Q: The target is a NADAR domain-containing protein from Bacillales: MAPGFPIFIGDIKIRTSEALYQACRFPHLPDVQRAIIREASPMTAKMKSKPHCRHSRADWDDVRIKIMRWCLRIKLFQNWTTFAVELERTEDFPIVEESHKDSFWGAIPDEDNHLYGTNALGRLLMELREEARNIHEESVVINTPNLEQFLLFGEPIPRITCRLKQQPSVVKSKSEKSDIEQIFLFEE

The starting nanobody, numbered sequentially, is: QVQLVESGGGLVQTGDSLRLSCAASGRTFSDYSMGWFRQAPGKERELVAAISRSGGLTYYADFAKGRFTISRDNAKNMLYLRMSSLKPEDTAVYYCAAVRSRILTGSSRMFDYWGQGTQVTVSS

Folding the sequences together gives this model.
């Protein structure tokens, strides 16, 4: 996934929503969280999480959609002038993520080219697309999920306030598009 | 950095079948989701079908379902559209389009690279 949608929890910069999502597995293991957050790409953040998966918070499977939704909302509202535009480029079409192995977050073709899987990421992105269209306020408050032990580096994660119209532009002008090989709508 | 060239268009009769091809050159073809779009005179460009990087996911416009089949051959860097039971209203310029993404969507705004198009004309 190309970087370009960083997020902040207080003063902590997190380069990808995937890194925040994976760190939320381990509220009781600050050193594991630091190793994950240190990574610049979603792929390496996921790789740093894998050795510790048996130590995930006990309710992970019950709460991971809630946590992913929260991470994606932060990404959207802290990157309003860029990510909301990318989301609107999908118009009203279905958003489907193709995956080789993950039938929950994406969709997997079977031997007969029929899709199966929940496509939970595509569904969350369609939710966010609708949320973005209905936002008319100048700021948004993102409450934390109602979860026990929702910690980052040992500290409770605060609610986040985002000012939508005054965010700095992080994207260069479209005149630099000549070398654009890839426009990622979403993190990989 | 991918270049797309369509071929296979032409004049056909109502009820005929036709296969469009799109040859891709440049960067690795298998990194791109692909689509076929069409534009009739005086109308806006519209989705015909889209296909994921692996070919495992497809999406069709309602008018294409049951009559058209999108497919790809990543070894040959080719995208195809097999059209059957053609009607005069299928008359249009057909365009091949590409975007480097694992996300499949039918929105023309998502596609960055476009061919020059091939004309399909279906007479009564």
């Amino acid at each position: 996934m190309a970087p370009g949608f960083p997020i902040f929890i207080g003063d902590i910069k997190i380069r990808t929503s995937e890194a925040l999502y994976q760190a939320c597995r381990f509220p009781h293991l600050p050193d594991v969280q630091r190793a994950i957050i240190r990574e610049a790409s979603p792929m390496t953040a996921k790789m740093k999480s894998k050795p510790h998966c048996r130590h995930s918070r006990a309710d992970w499977d019950d709460v991971r959609i809630k946590i992913m939704r929260w991470c994606l909302r932060i990404k959207l509202f802290q990157n309003w002038t860029t990510f909301a535009v990318e989301l609107e480029r999908t118009e009203d079409f279905p958003i489907v993520e193709e995956s080789h192995k993950d039938s929950f977050w994406g969709a997997i073709p079977d031997e007969d080219n029929h899709l199966y899987g929940t496509n939970a990421l595509g569904r969350l992105l369609m939710e966010l697309r609708e949320e973005a269209r209905n936002i008319h306020e100048e700021s948004v408050v993102i409450n934390t999920p109602n979860l026990e032990q929702f910690l980052l580096f040992g500290e409770p994660i605060p609610r986040i306030t985002c000012r939508l119209k005054q965010q700095p532009s992080v994207v260069k002008s479209k005149s630099e598009k000549s070398d654009i090989e890839q426009i990622f709508l979403f993190e990989e | 950095q991918v270049q797309l060239v369509e071929s296979g268009g032409g004049l056909v009769q109502t009820g005929d079948s036709l296969r469009l091809s799109c040859a891709a050159s440049g960067r690795t073809f298998s990194d791109y989701s692909m689509g076929w779009f069409r534009q009739a005179p005086g109308k806006e460009r519209e989705l015909v079908a889209a296909i994921s990087r692996s070919g495992g996911l497809t999406y069709y416009a309602d008018f294409a379902k049951g009559r058209f089949t999108i497919s790809r051959d990543n070894a040959k860097n080719m995208l195809y559209l097999r059209m059957s039971s053609l009607k005069p209203e299928d008359t249009a310029v057909y365009y091949c389009a590409a975007v480097r993404s694992r996300i499949l969507t039918g929105s023309s705004r998502m596609f960055d690279y476009w061919g020059q198009g091939t004309q399909v004309t279906v007479s009564s």

A: Every structure and binding outcome here comes from computation, not from experiment.

Q: What happens when the binder's Arg100 goes to Leu and Gly106 to Val, both in CDR3?

A: Predicted binding is weaker, so the starting design remains the parent. Neither sequence can be placed reliably on the target, leaving no contacts to explain the difference.

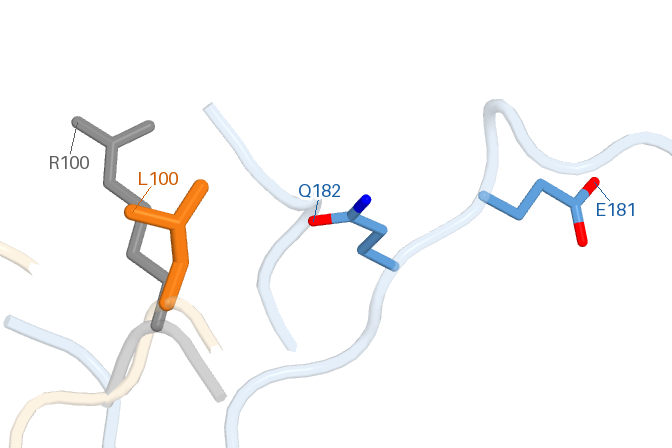
Arg100 to Leu is shown near target Glu181 and Gln182, with the old side chain gray, the new one orange and target residues blue. Here and below, any dashes link polar atoms that lie close in one sampled model; the text counts only contacts that most of the models share.

Q: What about Arg53 to Tyr with Leu57 to Asn, in CDR2?

A: Expected affinity is about the same, and the parent stays. How the nanobody sits is still uncertain.

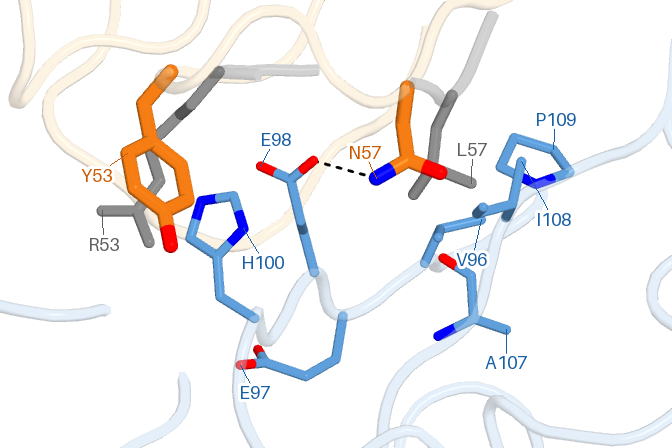
Arg53 to Tyr and Leu57 to Asn appear with target residues including Val96, Glu98 and Pro109.

Q: And Tyr59 to Asp in CDR2, with Leu104 to Phe in CDR3?

A: The pair is computed to be favorable, and this variant becomes the parent. A credible binding arrangement now emerges: binder Phe104 forms a backbone-to-backbone hydrogen bond with target Val96, while Asp59 grazes target Phe93. Leucine has the same backbone groups, so that bond alone cannot say which mutation matters.

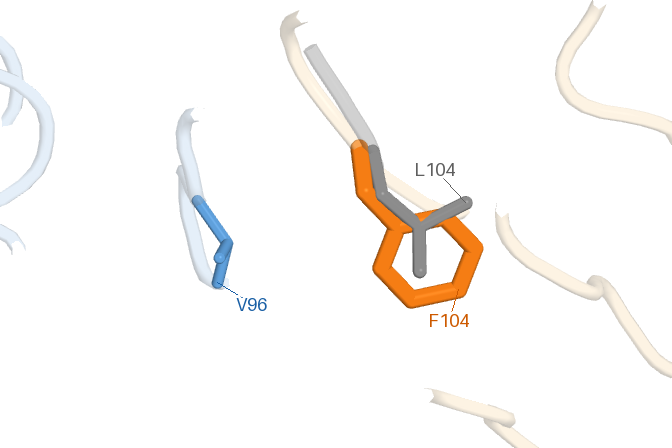
Leu104 to Phe is shown beside target Val96.

Q: How does Thr105 to Val, in CDR3, fare?

A: It is expected to enhance affinity and is carried forward. Threonine hydrogen-bonds to the backbone of target Pro94, whereas valine, in a shifted pose, rests against target Thr90, Phe93 and Ile95. The mutation swaps a hydroxyl for a methyl at nearly the same size, which probably suits this largely nonpolar patch.

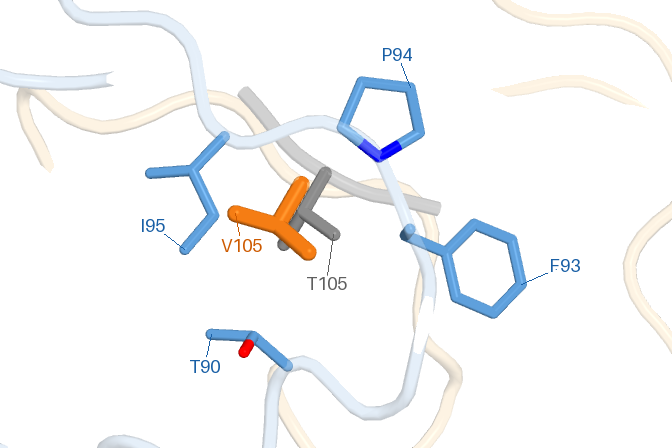
Thr105 to Val appears with target Thr90, Phe93, Pro94 and Ile95.

Q: What do Ile103 to Leu and Phe104 to Leu do together in CDR3?

A: Predicted binding hardly changes, so neither is kept. Position 103 stays against target Ile95 and Glu97 but trades Phe186 for Leu125 and Leu185, and position 104 retains its backbone bond to Val96. As the pose moves, binder Ser52 meets target Glu98, while Arg53 loses a hydrogen bond to Glu98, Leu57 leaves Val96 and Val105 leaves Phe93. Gains and losses may cancel.

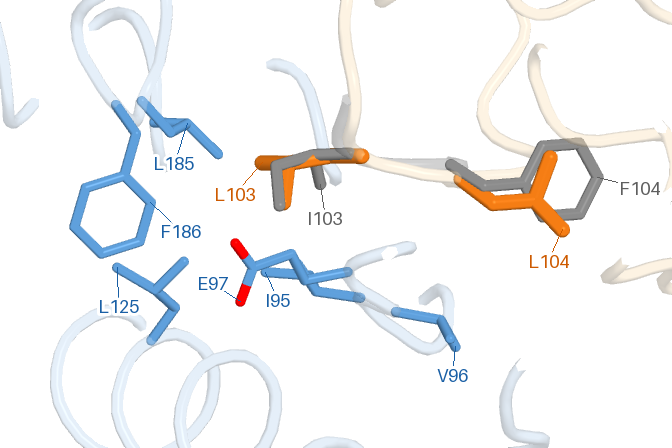
Ile103 to Leu and Phe104 to Leu are shown with target Ile95, Val96, Glu97, Leu125, Leu185 and Phe186.

Q: Suppose Ile103 to Leu comes with Leu57 to Ile in CDR2 instead?

A: That combination is expected to help, and both mutations enter the parent. Ile57 keeps target Leu115 and exchanges Val96 for Glu98. Leu103 keeps target Ile95 and Glu97 and reaches helical Leu125 in place of Phe186. Binder Arg53 loses its hydrogen bonds with Glu98, and Val105 its contact with Phe93. The altered branching may fit well enough to outweigh those losses, but neither mutation can take sole credit.

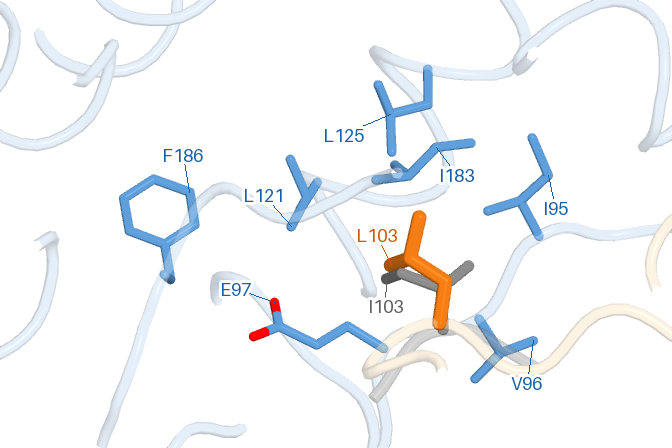
Ile103 to Leu appears among target residues including Ile95, Glu97, Leu125 and Phe186.

Q: What does reverting Asp59 to Tyr in CDR2 do?

A: Predicted binding is much weaker, so Asp59 stays. Where aspartate only brushes target Phe93, tyrosine lies against Phe93 and Pro94, but binder Met110 loses its backbone hydrogen bond to target Arg89. The bulky ring may disturb how CDR3 sits, which suggests that Asp59 contributes to the earlier gain.

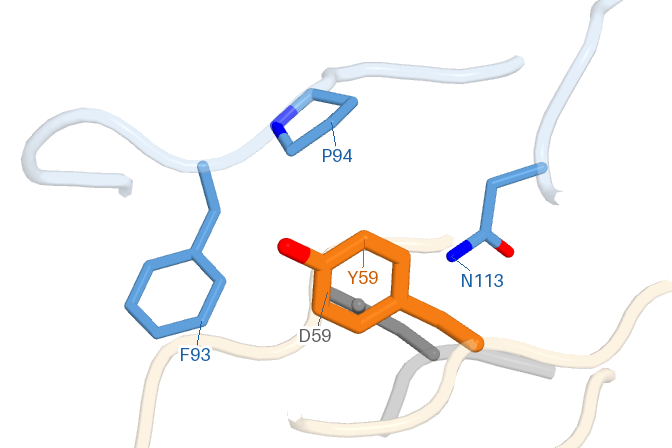
Asp59 to Tyr is shown with target Phe93, Pro94 and Asn113.

Q: How about Ser52 to Arg in CDR2 and Ser107 to Leu in CDR3?

A: They are computed to be strongly unfavorable and are dropped. In the parent, Ser52 hydrogen-bonds to target Glu98. Ser107 bonds to target Glu91 and the Arg89 backbone while nestling against Thr90, Glu91 and Phe93. The variant has no dependable placement. Leucine lacks the hydroxyl and both replacements need more room, so either could be responsible.

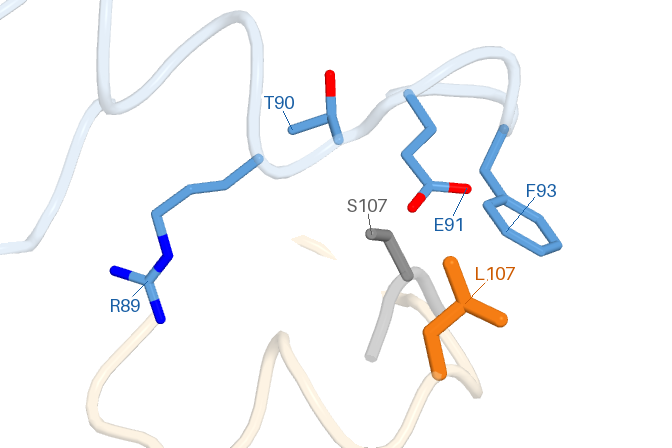
Ser107 to Leu appears with target Arg89, Thr90, Glu91 and Phe93.

Q: And Gly106 to Val by itself, in CDR3?

A: Predicted binding is stronger, and Val106 joins the parent. Glycine scarcely reaches target Phe93, while valine packs against it, plausibly burying more nonpolar surface. This mutation also belongs to the unfavorable first variant, but there it has a partner mutation and a parent with no settled pose.

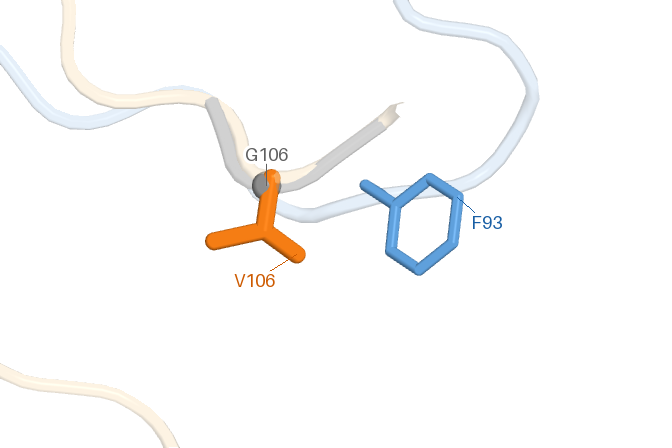
Gly106 to Val is shown beside target Phe93.

Q: What follows from Gly56 to Trp in CDR2 with Arg109 to Ala in CDR3?

A: The pair is expected to reduce affinity sharply, and the parent stands. Gly56 skims target Glu98, Pro109 and Asn113, whereas tryptophan leans on Pro109. Ala109 preserves the arginine's backbone bond to target Arg89 and its packing with Arg89 and Glu91. Binder Arg27 and Arg100 even gain contacts with target Gln182, and Arg53 with Phe184. These contacts do not explain the loss.

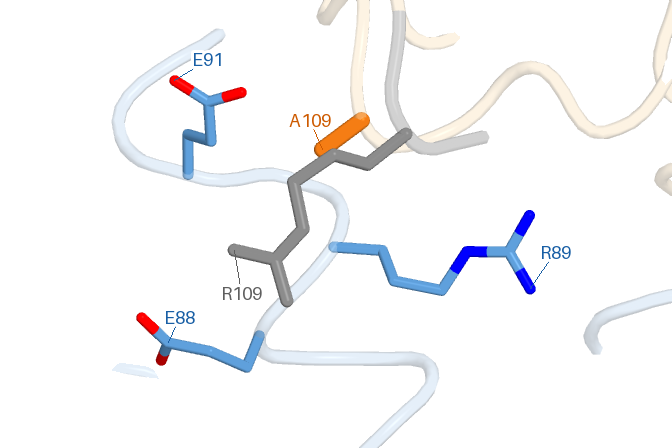
Arg109 to Ala appears with target Glu88, Arg89 and Glu91.

Q: What about Gly55 to Ser in CDR2 with Arg109 to Glu?

A: This is expected to hurt badly, so neither is retained. The parent's Gly55 lightly touches target Asn113 and its Arg109 lies against Arg89 and Glu91, but the variant cannot be positioned with confidence. A negative charge near target Glu91 might be repelled, although losing glycine's flexibility could also matter.

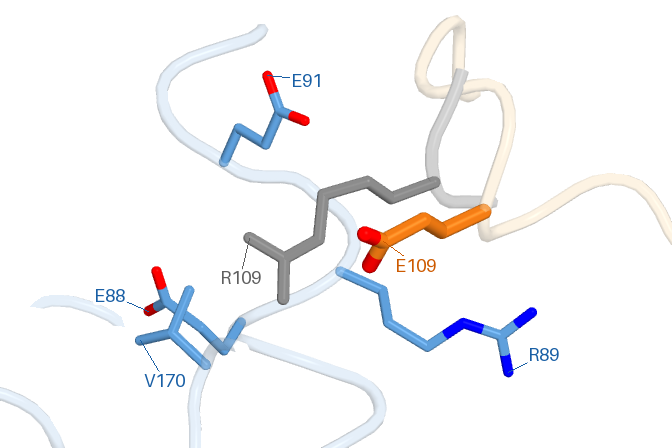
Arg109 to Glu is shown with target Glu88, Arg89, Glu91 and Val170.

Q: How does Ile57 to His, in CDR2, compare with the parent?

A: It is computed to be unfavorable, and Ile57 remains. Isoleucine contacts target Glu98, Pro109 and Leu115. Histidine keeps only Leu115 of these and adds a hydrogen bond to the Asn113 backbone, which apparently does not repay the lost packing.

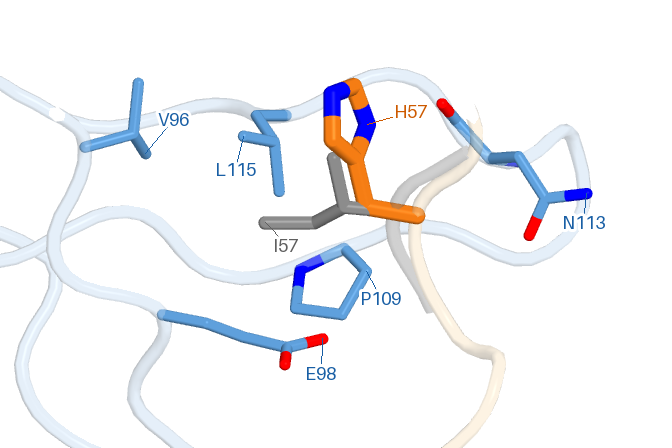
Ile57 to His appears with target Val96, Glu98, Pro109, Asn113 and Leu115.

Q: And Arg53 to Pro in CDR2 with Ser101 to Gly in CDR3?

A: Predicted binding is far weaker, and both are discarded. The original residues make only glancing contact, Arg53 with target Glu98 and Ser101 with Phe184, yet no trustworthy pose survives. Proline restricts a backbone and glycine loosens it, so altered loop shape is a possible cause.

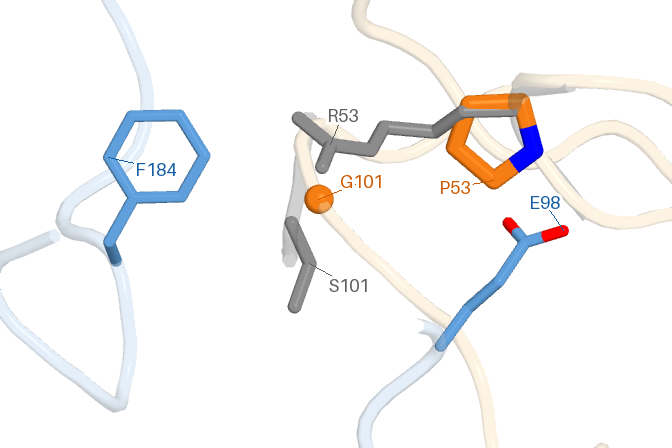
Arg53 to Pro and Ser101 to Gly are overlaid on the parent's pose, near target Glu98 and Phe184.

Q: What does Arg100 to Leu do alone, in CDR3?

A: It is computed to be roughly neutral, so the parent keeps Arg100. Packing against target Glu181 gives way to packing against Ile183 and Phe184, seemingly an even trade.

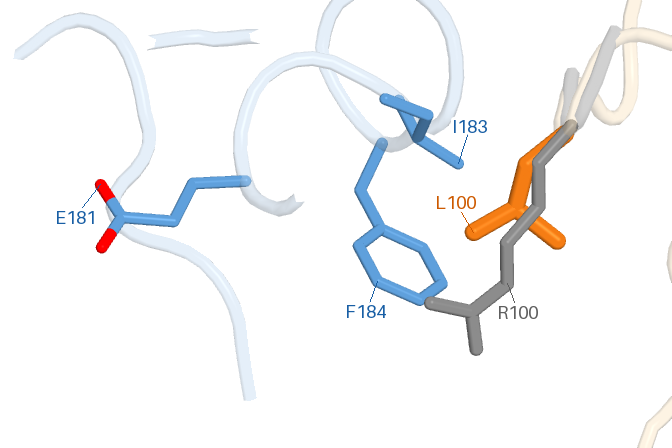
Arg100 to Leu is shown with target Glu181, Ile183 and Phe184.

Q: What about Ile57 to Phe in CDR2 with Arg102 to Phe in CDR3?

A: Together they are expected to reduce affinity, and the parent is unchanged. Phe57 adds target Val96, Ala107 and Ile108 to the isoleucine's contacts. Position 102 gives up a salt bridge with target Glu97 and contact with Phe184, instead resting on Glu97 and bonding backbone to backbone with Glu98. Losing the charge pair is a plausible cost, though the two mutations are not separated.

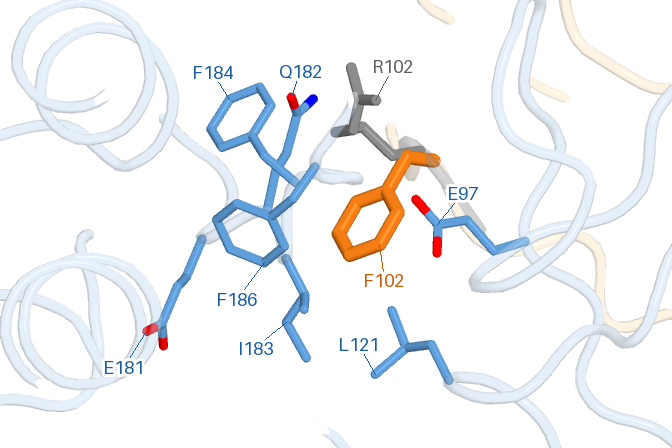
Arg102 to Phe appears among target residues including Glu97 and Phe184.

Q: Which design comes out best overall?

A: The one carrying Leu57 to Ile, Tyr59 to Asp, Ile103 to Leu, Leu104 to Phe, Thr105 to Val and Gly106 to Val. Its predicted binding is far stronger than the starting design's, and its interface is modelled with confidence. Its sequence is: QVQLVESGGGLVQTGDSLRLSCAASGRTFSDYSMGWFRQAPGKERELVAAISRSGGITDYADFAKGRFTISRDNAKNMLYLRMSSLKPEDTAVYYCAAVRSRLFVVSSRMFDYWGQGTQVTVSS

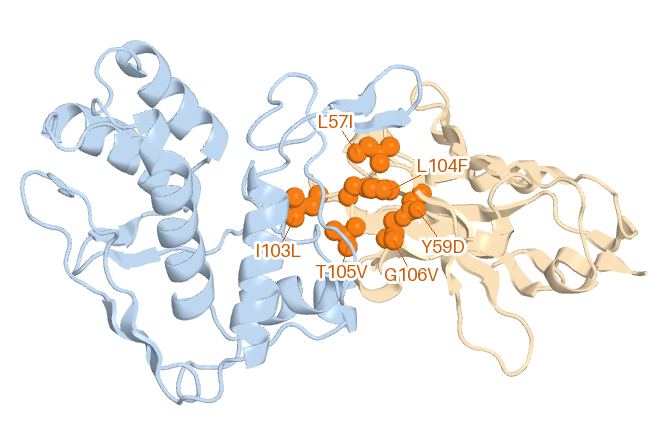
The whole final complex shows the target in pale blue and the binder in pale orange, with side chains that differ from the start as orange spheres.

Q: What does this target want from a binder?

A: The predictions favor a CDR3 that follows the target from Arg89 to Glu97, with a nonpolar middle: Leu103 against target Ile95 and Leu125, Val105 against Thr90 and Ile95, and Val106 against Phe93. Position 104 supplies a backbone bond to target Val96 as either Phe or Leu.

Polar contacts flank that stretch. Binder Arg102 forms a salt bridge with target Glu97, and Asp112 with Arg89. The small Ser107 bonds to target Arg89 and Glu91, and the backbones of Arg109 and Met110 also hold Arg89. In CDR2, the favored design sets Ile57 against target Pro109 and Leu115, with Ser52 and Ser54 bonding to Glu98 and Thr58 to Asn113.

The predictions prefer Asp to Tyr at binder position 59, and Ile to His at 57. With less certainty, because the mutations come in pairs, they argue against enlarging Ser52, Ser107, Gly55 or Gly56, replacing Arg102 or Arg109, and putting Phe at 57, Pro at 53 or Gly at 101. Extra contact from a larger side chain does not by itself mean stronger predicted binding.